# Fitting a minibinder to a DUF3622 protein

The surface this binder covers is mainly one side of a long helix in a DUF3622 domain-containing protein from Oceanospirillaceae. It begins rich in arginine and lysine, continues through alanines and a histidine, and reaches an exposed tryptophan. All structures and outcomes here are computed predictions, untested by experiment.

Target: MAKGKKYDYQVIAEGETWSVKILRQASARKIVVSKRQDGFATEDEAKAWGEAELKQFMEQQKERNKRKADRREERIEAEAQAQARHEEAQARWEESRNESGHDE

Starting binder, 90 residues: MNKKAELVLKLQLNLIDLFRKVLKASDEDEDEAEEEFEDTYYKRKEVKNEFWIEEGPDVFKKYEKLFDKGWKKFQREAKEIKEEYEEEEN

Structure prediction before any mutation:
């Protein structure tokens, strides 16, 4: 698995046929098989499938990362607005407490 | 009990189950599980903040220990689950 790569493919000779595994880096020490396809007649067919499938997985990962980034940005904005509302309410409650002690 | 306070407590319990679901999720279900956990996590913060805003600090303080108990339960459970998965990685 190349440095910084989350996905890769591995071509495996299985006698007279070839198989492909799509590999995902699950953690620093753990690589999992995300998808497997058996029964390719040639190494070149297996490689072509692996490259096409890897491209699809990488595009899906890019879309997932974009959505996660968008959601994070929305949360940051929402929390900033919530904090501002909290601070405004804090001032109102502090003022109300002072006025109660003053108004009798 | 105040309706928003009840919802905070309910959401804290839900987070335990959702955290467990995230860790058990297949690759296919992982994004949906994570989003459900995140949505519940931030909904709880939102409801708790709205409760404080609407009722004020004095009323909120009456529920503070109850909220803290439920939140500490979630934190303890999440730590235990995370440690189990860290052991698998080592």
């Amino acid at each position: 698995m190349a440095k910084g790569k989350k996905y890769d493919y591995q071509v495996i000779a299985e006698g007279e046929t070839w198989s492909v595994k799509i590999l995902r880096q699950a953690s620093a020490r753990k690589i999992v098989v995300s998808k497997r396809q058996d029964g390719f007649a040639t190494e070149d067919e297996a490689k072509a499938w692996g490259e096409a499938e890897l491209k699809q997985f990488m595009e899906q990962q890019k879309e997932r990362n974009k959505r996660k980034a968008d959601r994070r940005e929305e949360r940051i904005e929402a929390e900033a607005q919530a904090q501002a509302r909290h601070e405004e309410a804090q001032a109102r409650w502090e003022e109300s407490r002072n006025e109660s002690g003053h108004d009798e | 009990m105040n309706k928003k306070a009840e919802l905070v407590l309910k959401l804290q319990l839900n987070l335990i189950d959702l955290f467990r679901k995230v860790l058990k999720a297949s690759d296919e279900d992982e994004d949906e599980a994570e989003e459900e956990f995140e949505d519940t996590y931030y909904k709880r913060k939102e409801v708790k903040n709205e409760f404080w805003i609407e009722e004020g600090p004095d009323v909120f303080k009456k529920y503070e220990k109850l909220f803290d108990k439920g939140w500490k339960k979630f934190q303890r459970e999440a730590k235990e689950i995370k440690e189990e998965y860290e052991e698998e990685e080592n």

Each mutant is built on and compared with the template, the best design so far. Replacements always refer to the binder.

## D31E, E35I, E89P

Problem: D31 forms salt bridges with target R64 and K68, and E35 with target R67 and R71. E89 has no steady contact. Are D31E, E35I and E89P predicted to weaken the interaction?

Solution: Yes, greatly, and no reliable complex emerges. Losing an acid beside the basic helix may matter, but the replacements cannot be judged separately.

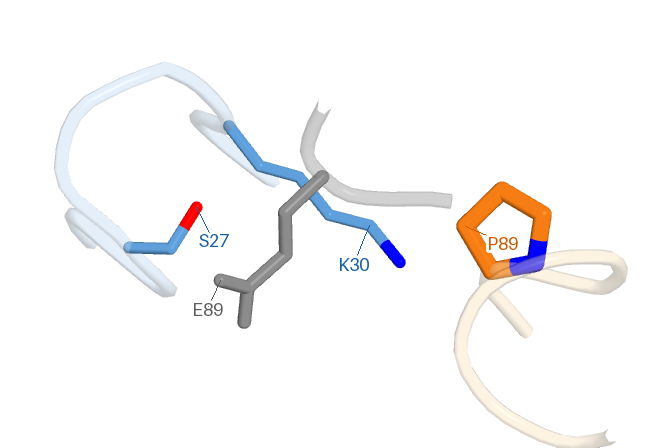
E89P is overlaid on the template pose near target S27 and K30, with the old side chain gray, the new one orange and target residues blue. Dashes in these pictures mark polar contacts in a single prediction; the text goes by what most predictions agree on, which may be fewer bonds.

## D27N, D31P, E38N, D39N

Problem: D27 pairs with target R24, D31 with R64 and K68, E38 with R71 and R75, and D39 with R71. Are these replacements likely to make the binder stickier?

Solution: No, likely far less sticky, with no dependable pose. Asparagine lacks the negative charge that complements this surface, and proline may distort the binder's second helix.

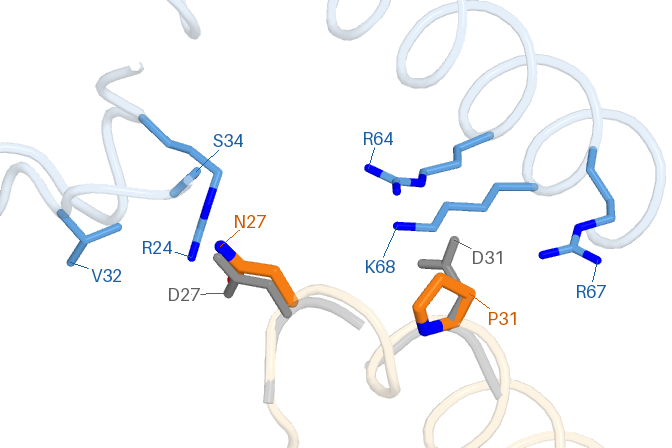
D27N and D31P are overlaid on the template pose near target R24, R64, R67 and K68.

## E38A, N49S, E54D

Problem: E38 bridges target R71 and R75, N49 hydrogen-bonds to target H86 and the A82 backbone, and E54 grazes target W93. Would shortening all three make the binder better?

Solution: Probably not; it looks worse. A38 and S49 hardly reach their partners, and D54 remains peripheral. Binder D39 gains a salt bridge to target R75, apparently too little compensation.

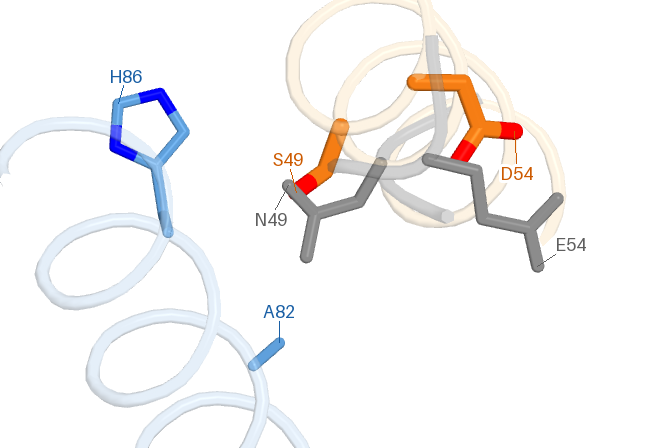
N49S and E54D are shown with target A82 and H86.

## D17P, V59E, E89P

Problem: None of these binder residues steadily touches the target. Is the prediction a gain, a loss or no change?

Solution: A large loss, with no trustworthy pose. Contacts do not explain it, though proline in the first helix or a new charge in the third could disturb the binder's fold.

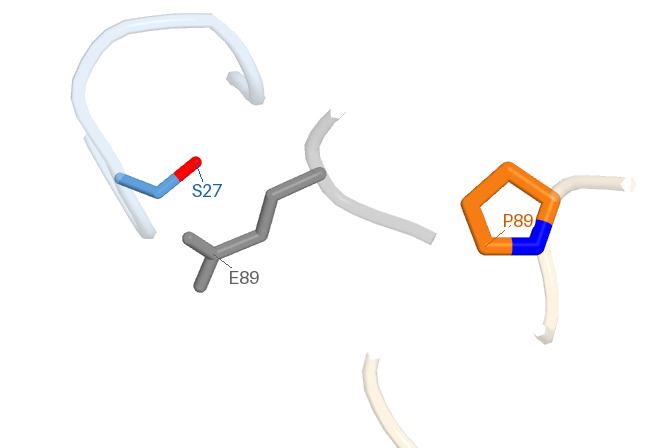
E89P is overlaid on the template pose near target S27.

## E35T, E55F, G56I, D58W

Problem: E35 pairs with target R67 and R71, D58 pairs with target R97, and E55 and G56 brush target W93. Do these replacements weaken the modelled interaction?

Solution: Yes, severely; the model cannot place the binder with confidence. Salt-bridging acids are gone, and isoleucine may strain a turn that glycine makes easily.

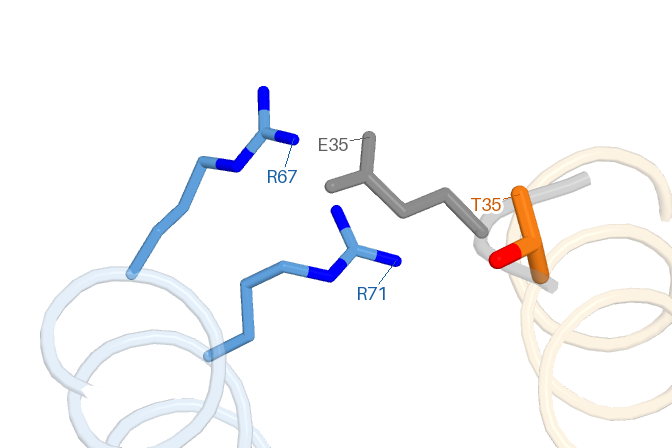
E35T is overlaid on the template pose near target R67 and R71.

## Y42Q, P57Y, E89D, N90W

Problem: Y42 rests against target R75 and E79, and P57 against target W93. E89 and N90 lack steady partners. Is this mutant likely to be stickier?

Solution: No, likely much less sticky, and its placement is uncertain. Glutamine offers less nonpolar surface than tyrosine, and losing proline may reshape the start of the third helix.

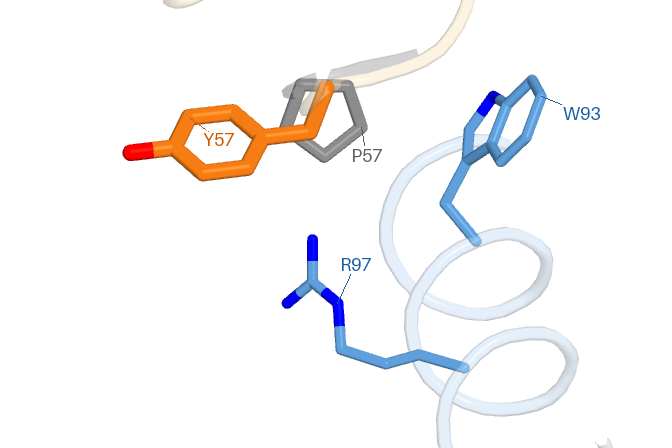
P57Y is overlaid on the template pose near target W93 and R97.

## D39S, Y42L, E55Q, G56L

Problem: D39 pairs with target R71, Y42 lies against target R75 and E79, and E55 and G56 skim target W93. Would these replacements improve the binder?

Solution: Probably not; it looks far worse and finds no convincing pose. Again acids and the turn's glycine disappear together, so either could be responsible.

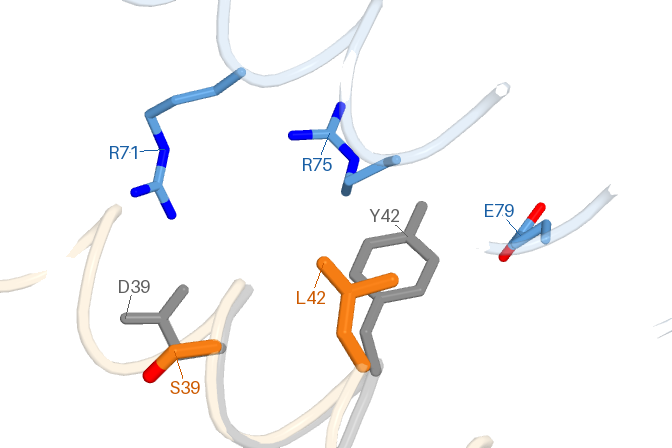
Y42L and D39S are overlaid on the template pose near target R71, R75 and E79.

## E35I, N49L, W52F

Problem: E35 pairs with target R67 and R71, N49 hydrogen-bonds to target A82 and H86, and W52 covers target H86, A89 and Q90. Is the prediction a gain, a loss or no change?

Solution: A gain, and this mutant becomes the template. I35 lies against target R71, L49 nestles among A82, R85 and H86, and F52 keeps the tryptophan's partners. Nonpolar side chains plausibly suit the alanines and the hydrocarbon stems of the arginines, though credit is shared.

Binder D39 loses its bridge to target R71, and I53 its contact with target H86. Meanwhile, binder A25 and D27 gain hydrogen bonds to target R24 and Y7, respectively.

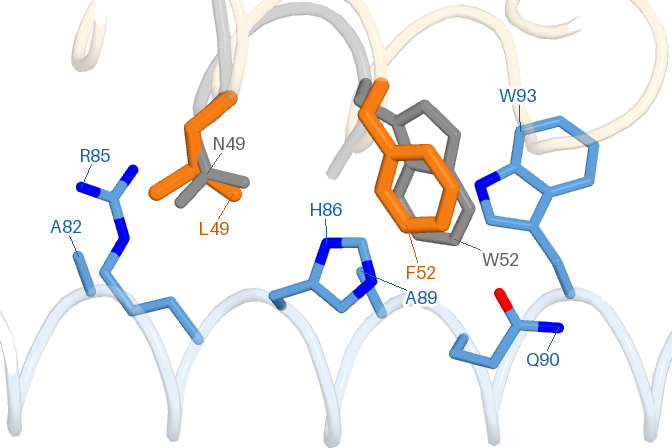
W52F and N49L are shown with target A82, R85, H86 and A89.

## D31E, Y42M, F67I, E89P

Problem: D31 now leans on target R64 and pairs with R67, while Y42 contacts target R75 and E79. F67 and E89 have no steady partners. Are these replacements predicted to weaken the interaction?

Solution: No, the modelled interaction tightens, and all four enter the template. E31 keeps its predecessor's contacts and also reaches target R71, perhaps through its extra length. Binder E34 gains a bridge to that arginine too. M42 rests on target R75, I67 stays off the interface, and P89 grazes target K30.

D31E, E35I and E89P fared badly together in the starting binder, yet all are now present. Their effect evidently depends on the surrounding sequence.

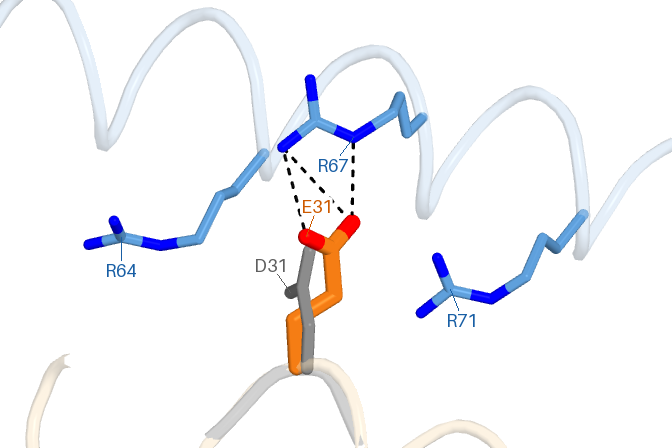
D31E is shown with target R64, R67 and R71.

## N14D, Y41E, Y85F

Problem: In this template, Y85 sits against A26, S27 and K30 in the target's strand region, and its backbone hydrogen-bonds to K30. N14 and Y41 make no steady target contact. Is this mutant likely to be stickier?

Solution: No, likely far less sticky. The pose shifts, F85 loses its hold, and binder A25 and D27 give up hydrogen bonds to target R24 and Y7. The new acids make no steady contact and might act through the binder's fold.

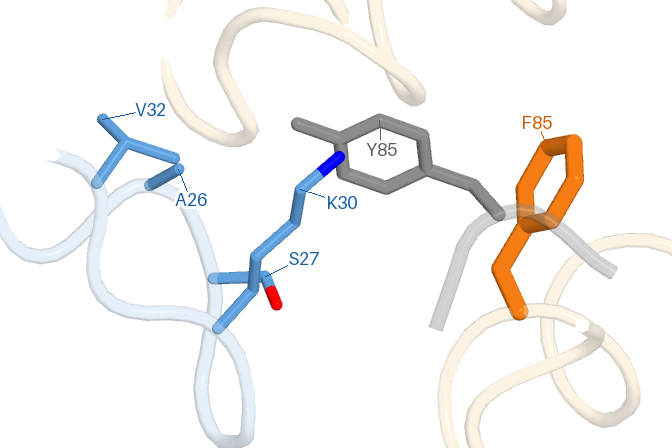
Y85F is shown with target A26, S27, K30 and V32.

## I35S, L49F, E55R, Y85W

Problem: I35 contacts target R71, L49 contacts A82, R85 and H86, E55 brushes W93, and Y85 covers A26, S27 and K30. Would these replacements make the binder better?

Solution: Probably not; it looks much worse. W85 preserves the tyrosine's contacts and R55 stays marginal, but S35 scarcely meets target R71 and F49 loses target R85. Binder E34 and E88 also lose bridges to target R71 and K30. Poorer packing along the helix is a plausible cause.

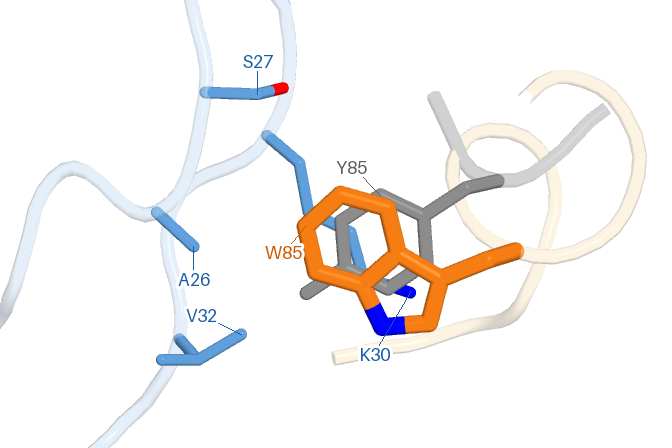
Y85W is shown with target A26, S27, K30 and V32.

## K73Y, Y85F, E88S

Problem: K73 has no steady partner, and Y85 covers target A26, S27 and K30. E88 holds target K30 by a salt bridge and a backbone hydrogen bond. Is the prediction a gain, a loss or no change?

Solution: Essentially no change, so the template stays. F85 keeps the tyrosine's contacts, S88 swaps the salt bridge for a hydrogen bond, and Y73 remains off the interface. The tyrosine hydroxyl seems dispensable, which points suspicion for the earlier shift toward N14D or Y41E.

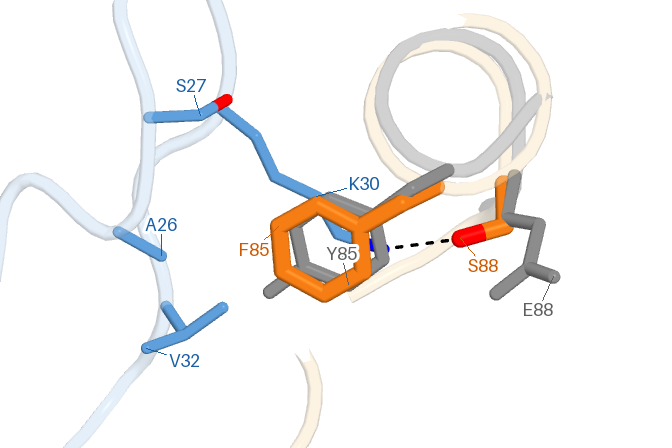
Y85F and E88S are shown with target A26, S27, K30 and V32.

## Y41E, E50N, K82L

Problem: Y41 and K82 lack steady target contacts, and E50 only skims target R85. Do these replacements weaken the predicted interaction?

Solution: Yes, sharply. The new side chains add no steady contact, yet the pose shifts: binder D29 and E30 engage target K6, A26 and S27, while A25 and D27 lose hydrogen bonds. Both shifted mutants carry Y41E, suggesting without proving that Y41 supports the binder's shape.

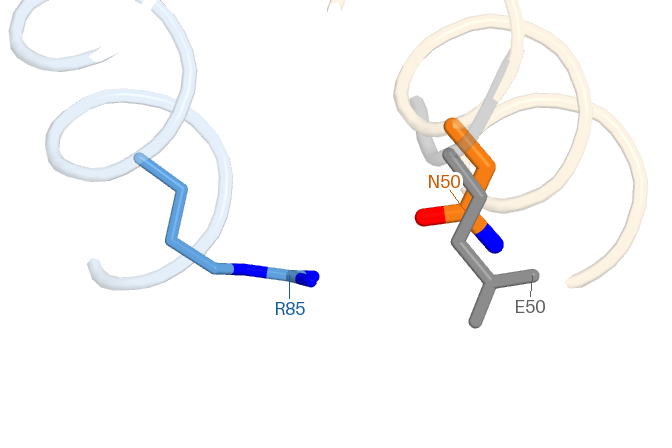
E50N is shown with target R85.

## E30K, E55I, E86R, E88Q

Problem: E30 grazes target K6 and R24, and E55 grazes W93. E86 hydrogen-bonds to target S27 and pairs with R29, while E88 holds K30. Is this mutant likely to be stickier?

Solution: No, likely less sticky. The new residues at 30, 86 and 88 make no steady contact, and I55 remains marginal. Placing positive charges beside an already basic patch probably contributes.

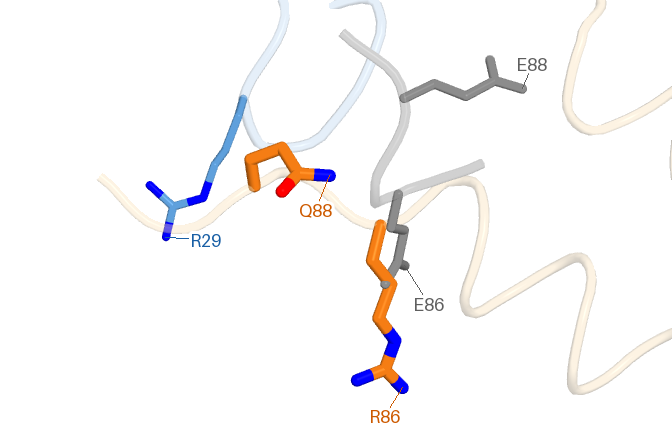
E86R and E88Q are shown near target R29, with the template laid onto the mutant's pose.

## A25G, E38V, Y85H, N90S

Problem: A25 hydrogen-bonds through its backbone to target R24, and E38 bridges R71 and R75. Y85 covers target A26, S27 and K30, and N90 hydrogen-bonds to the target's I31 backbone. Would these replacements improve the binder?

Solution: Probably not; it looks far worse. V38 still rests on target R75 but cannot form salt bridges, while G25, H85 and S90 make only glancing contact. Histidine may be too small or polar for a site that accepts larger aromatics.

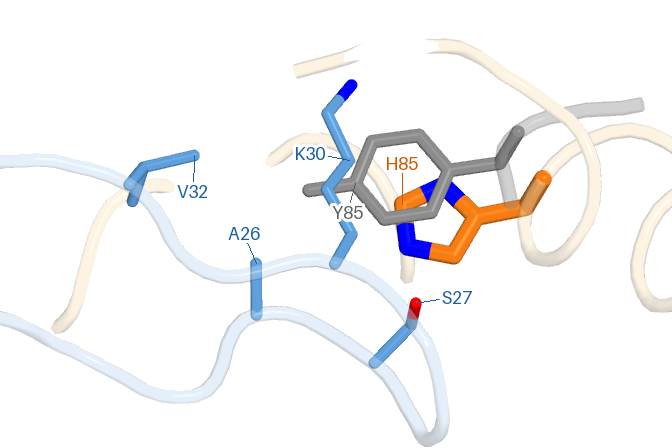
Y85H is shown with target A26, S27, K30 and V32.

## S26E, E46D, E88K

Problem: S26 brushes target R24, E46 pairs with target R85, and E88 with target K30. Is the prediction a gain, a loss or no change?

Solution: A loss. E26 remains peripheral, and D46, apparently too short, loses its partner. K88 keeps the backbone hydrogen bond to target K30 but now presents a like charge, probably less welcome than serine was.

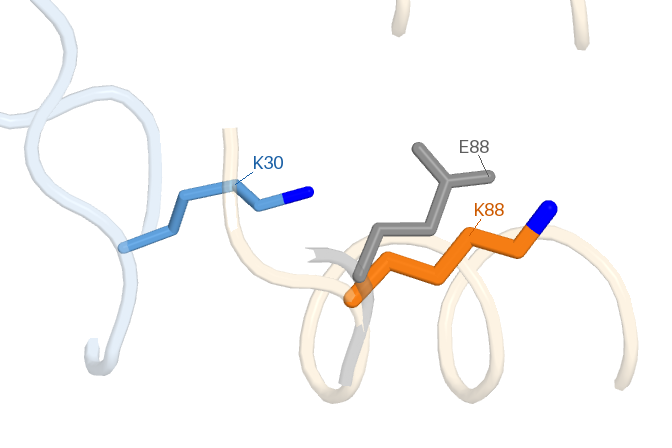
E88K is shown with target K30.

## E38Y, E55F, G56M

Problem: E38 bridges target R71 and R75, while E55 and G56 lightly touch target W93. Are these replacements predicted to weaken the interaction?

Solution: Yes, greatly, leaving no credible pose. Every mutant lacking E38 or G56 has fared worse, suggesting that the charge, the flexible turn or both matter.

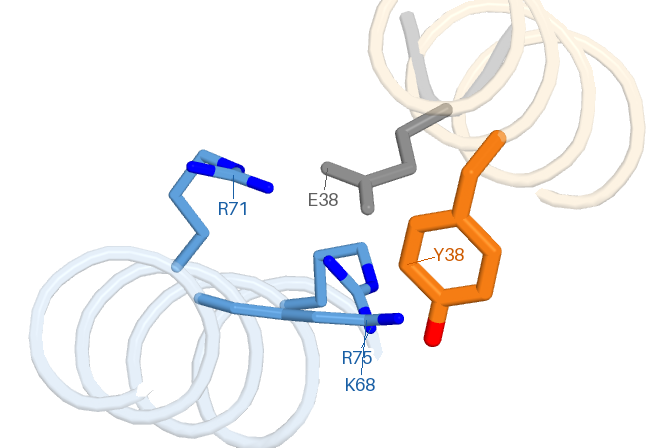
E38Y is overlaid on the template pose near target K68, R71 and R75.

## S26T, F52T, E55Y

Problem: S26 skims target R24, F52 covers target H86, A89 and Q90, and E55 skims target W93. Is this mutant likely to be stickier?

Solution: No, likely far less sticky, with no settled pose. Threonine probably cannot fill the space that tryptophan or phenylalanine occupies, though its companions may contribute.

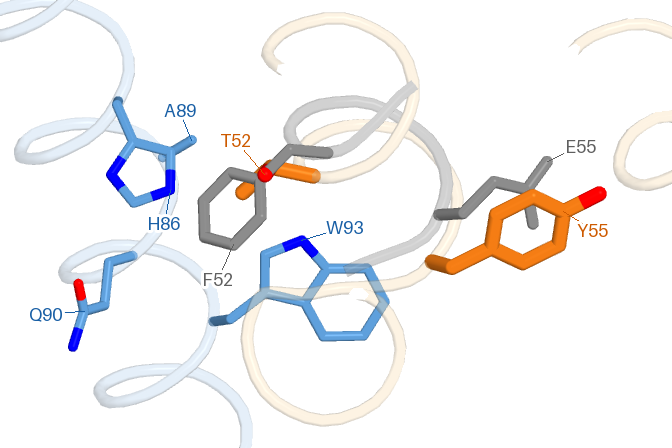
F52T and E55Y are overlaid on the template pose near target H86, A89, Q90 and W93.

## What this target wants

The best design carries D31E, E35I, Y42M, N49L, W52F, F67I and E89P. It is predicted to be far better than the start, with a confidently modelled interface.

Final binder: MNKKAELVLKLQLNLIDLFRKVLKASDEDEEEAEIEFEDTYMKRKEVKLEFFIEEGPDVFKKYEKLIDKGWKKFQREAKEIKEEYEEEPN

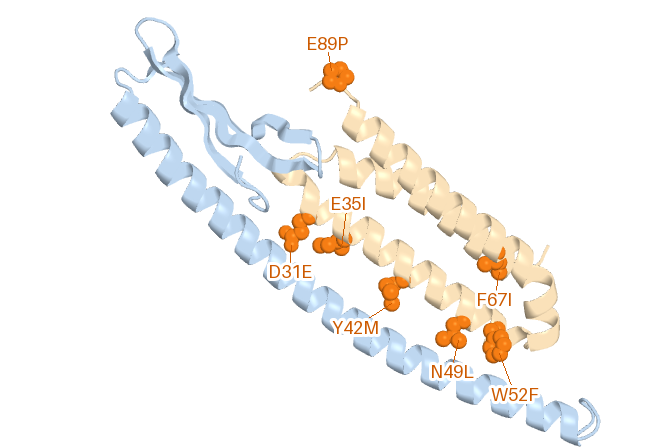
The whole final complex has the target in pale blue, the binder in pale orange and side chains that differ from the start as orange spheres.

Along the target helix, the predictions favor acids interspersed with nonpolar side chains. Binder E31, E34 and E38 meet target R67, K68, R71 and R75, while I35 and M42 lie against the arginines. Farther along, binder K45, E46 and D58 pair with target E79, R85 and R97. Leucine at 49, an aromatic at 52, I53 and P57 cover the target from A82 to W93.

At the strands, the models favor binder A25 and D27 beside target R24, a large aromatic at 85, and E86 facing target R29. Glutamate or serine at 88 suits target K30, and N90 reaches the target's I31 backbone.

Since replacements always come in groups, the warnings are inferences. The predictions disfavor positive charges facing the basic strand region, shortened side chains at 46, 49 or 52, and loss of the acid at 38. They also argue against prolines within helices, bulky residues in place of G56, and glutamate in place of Y41.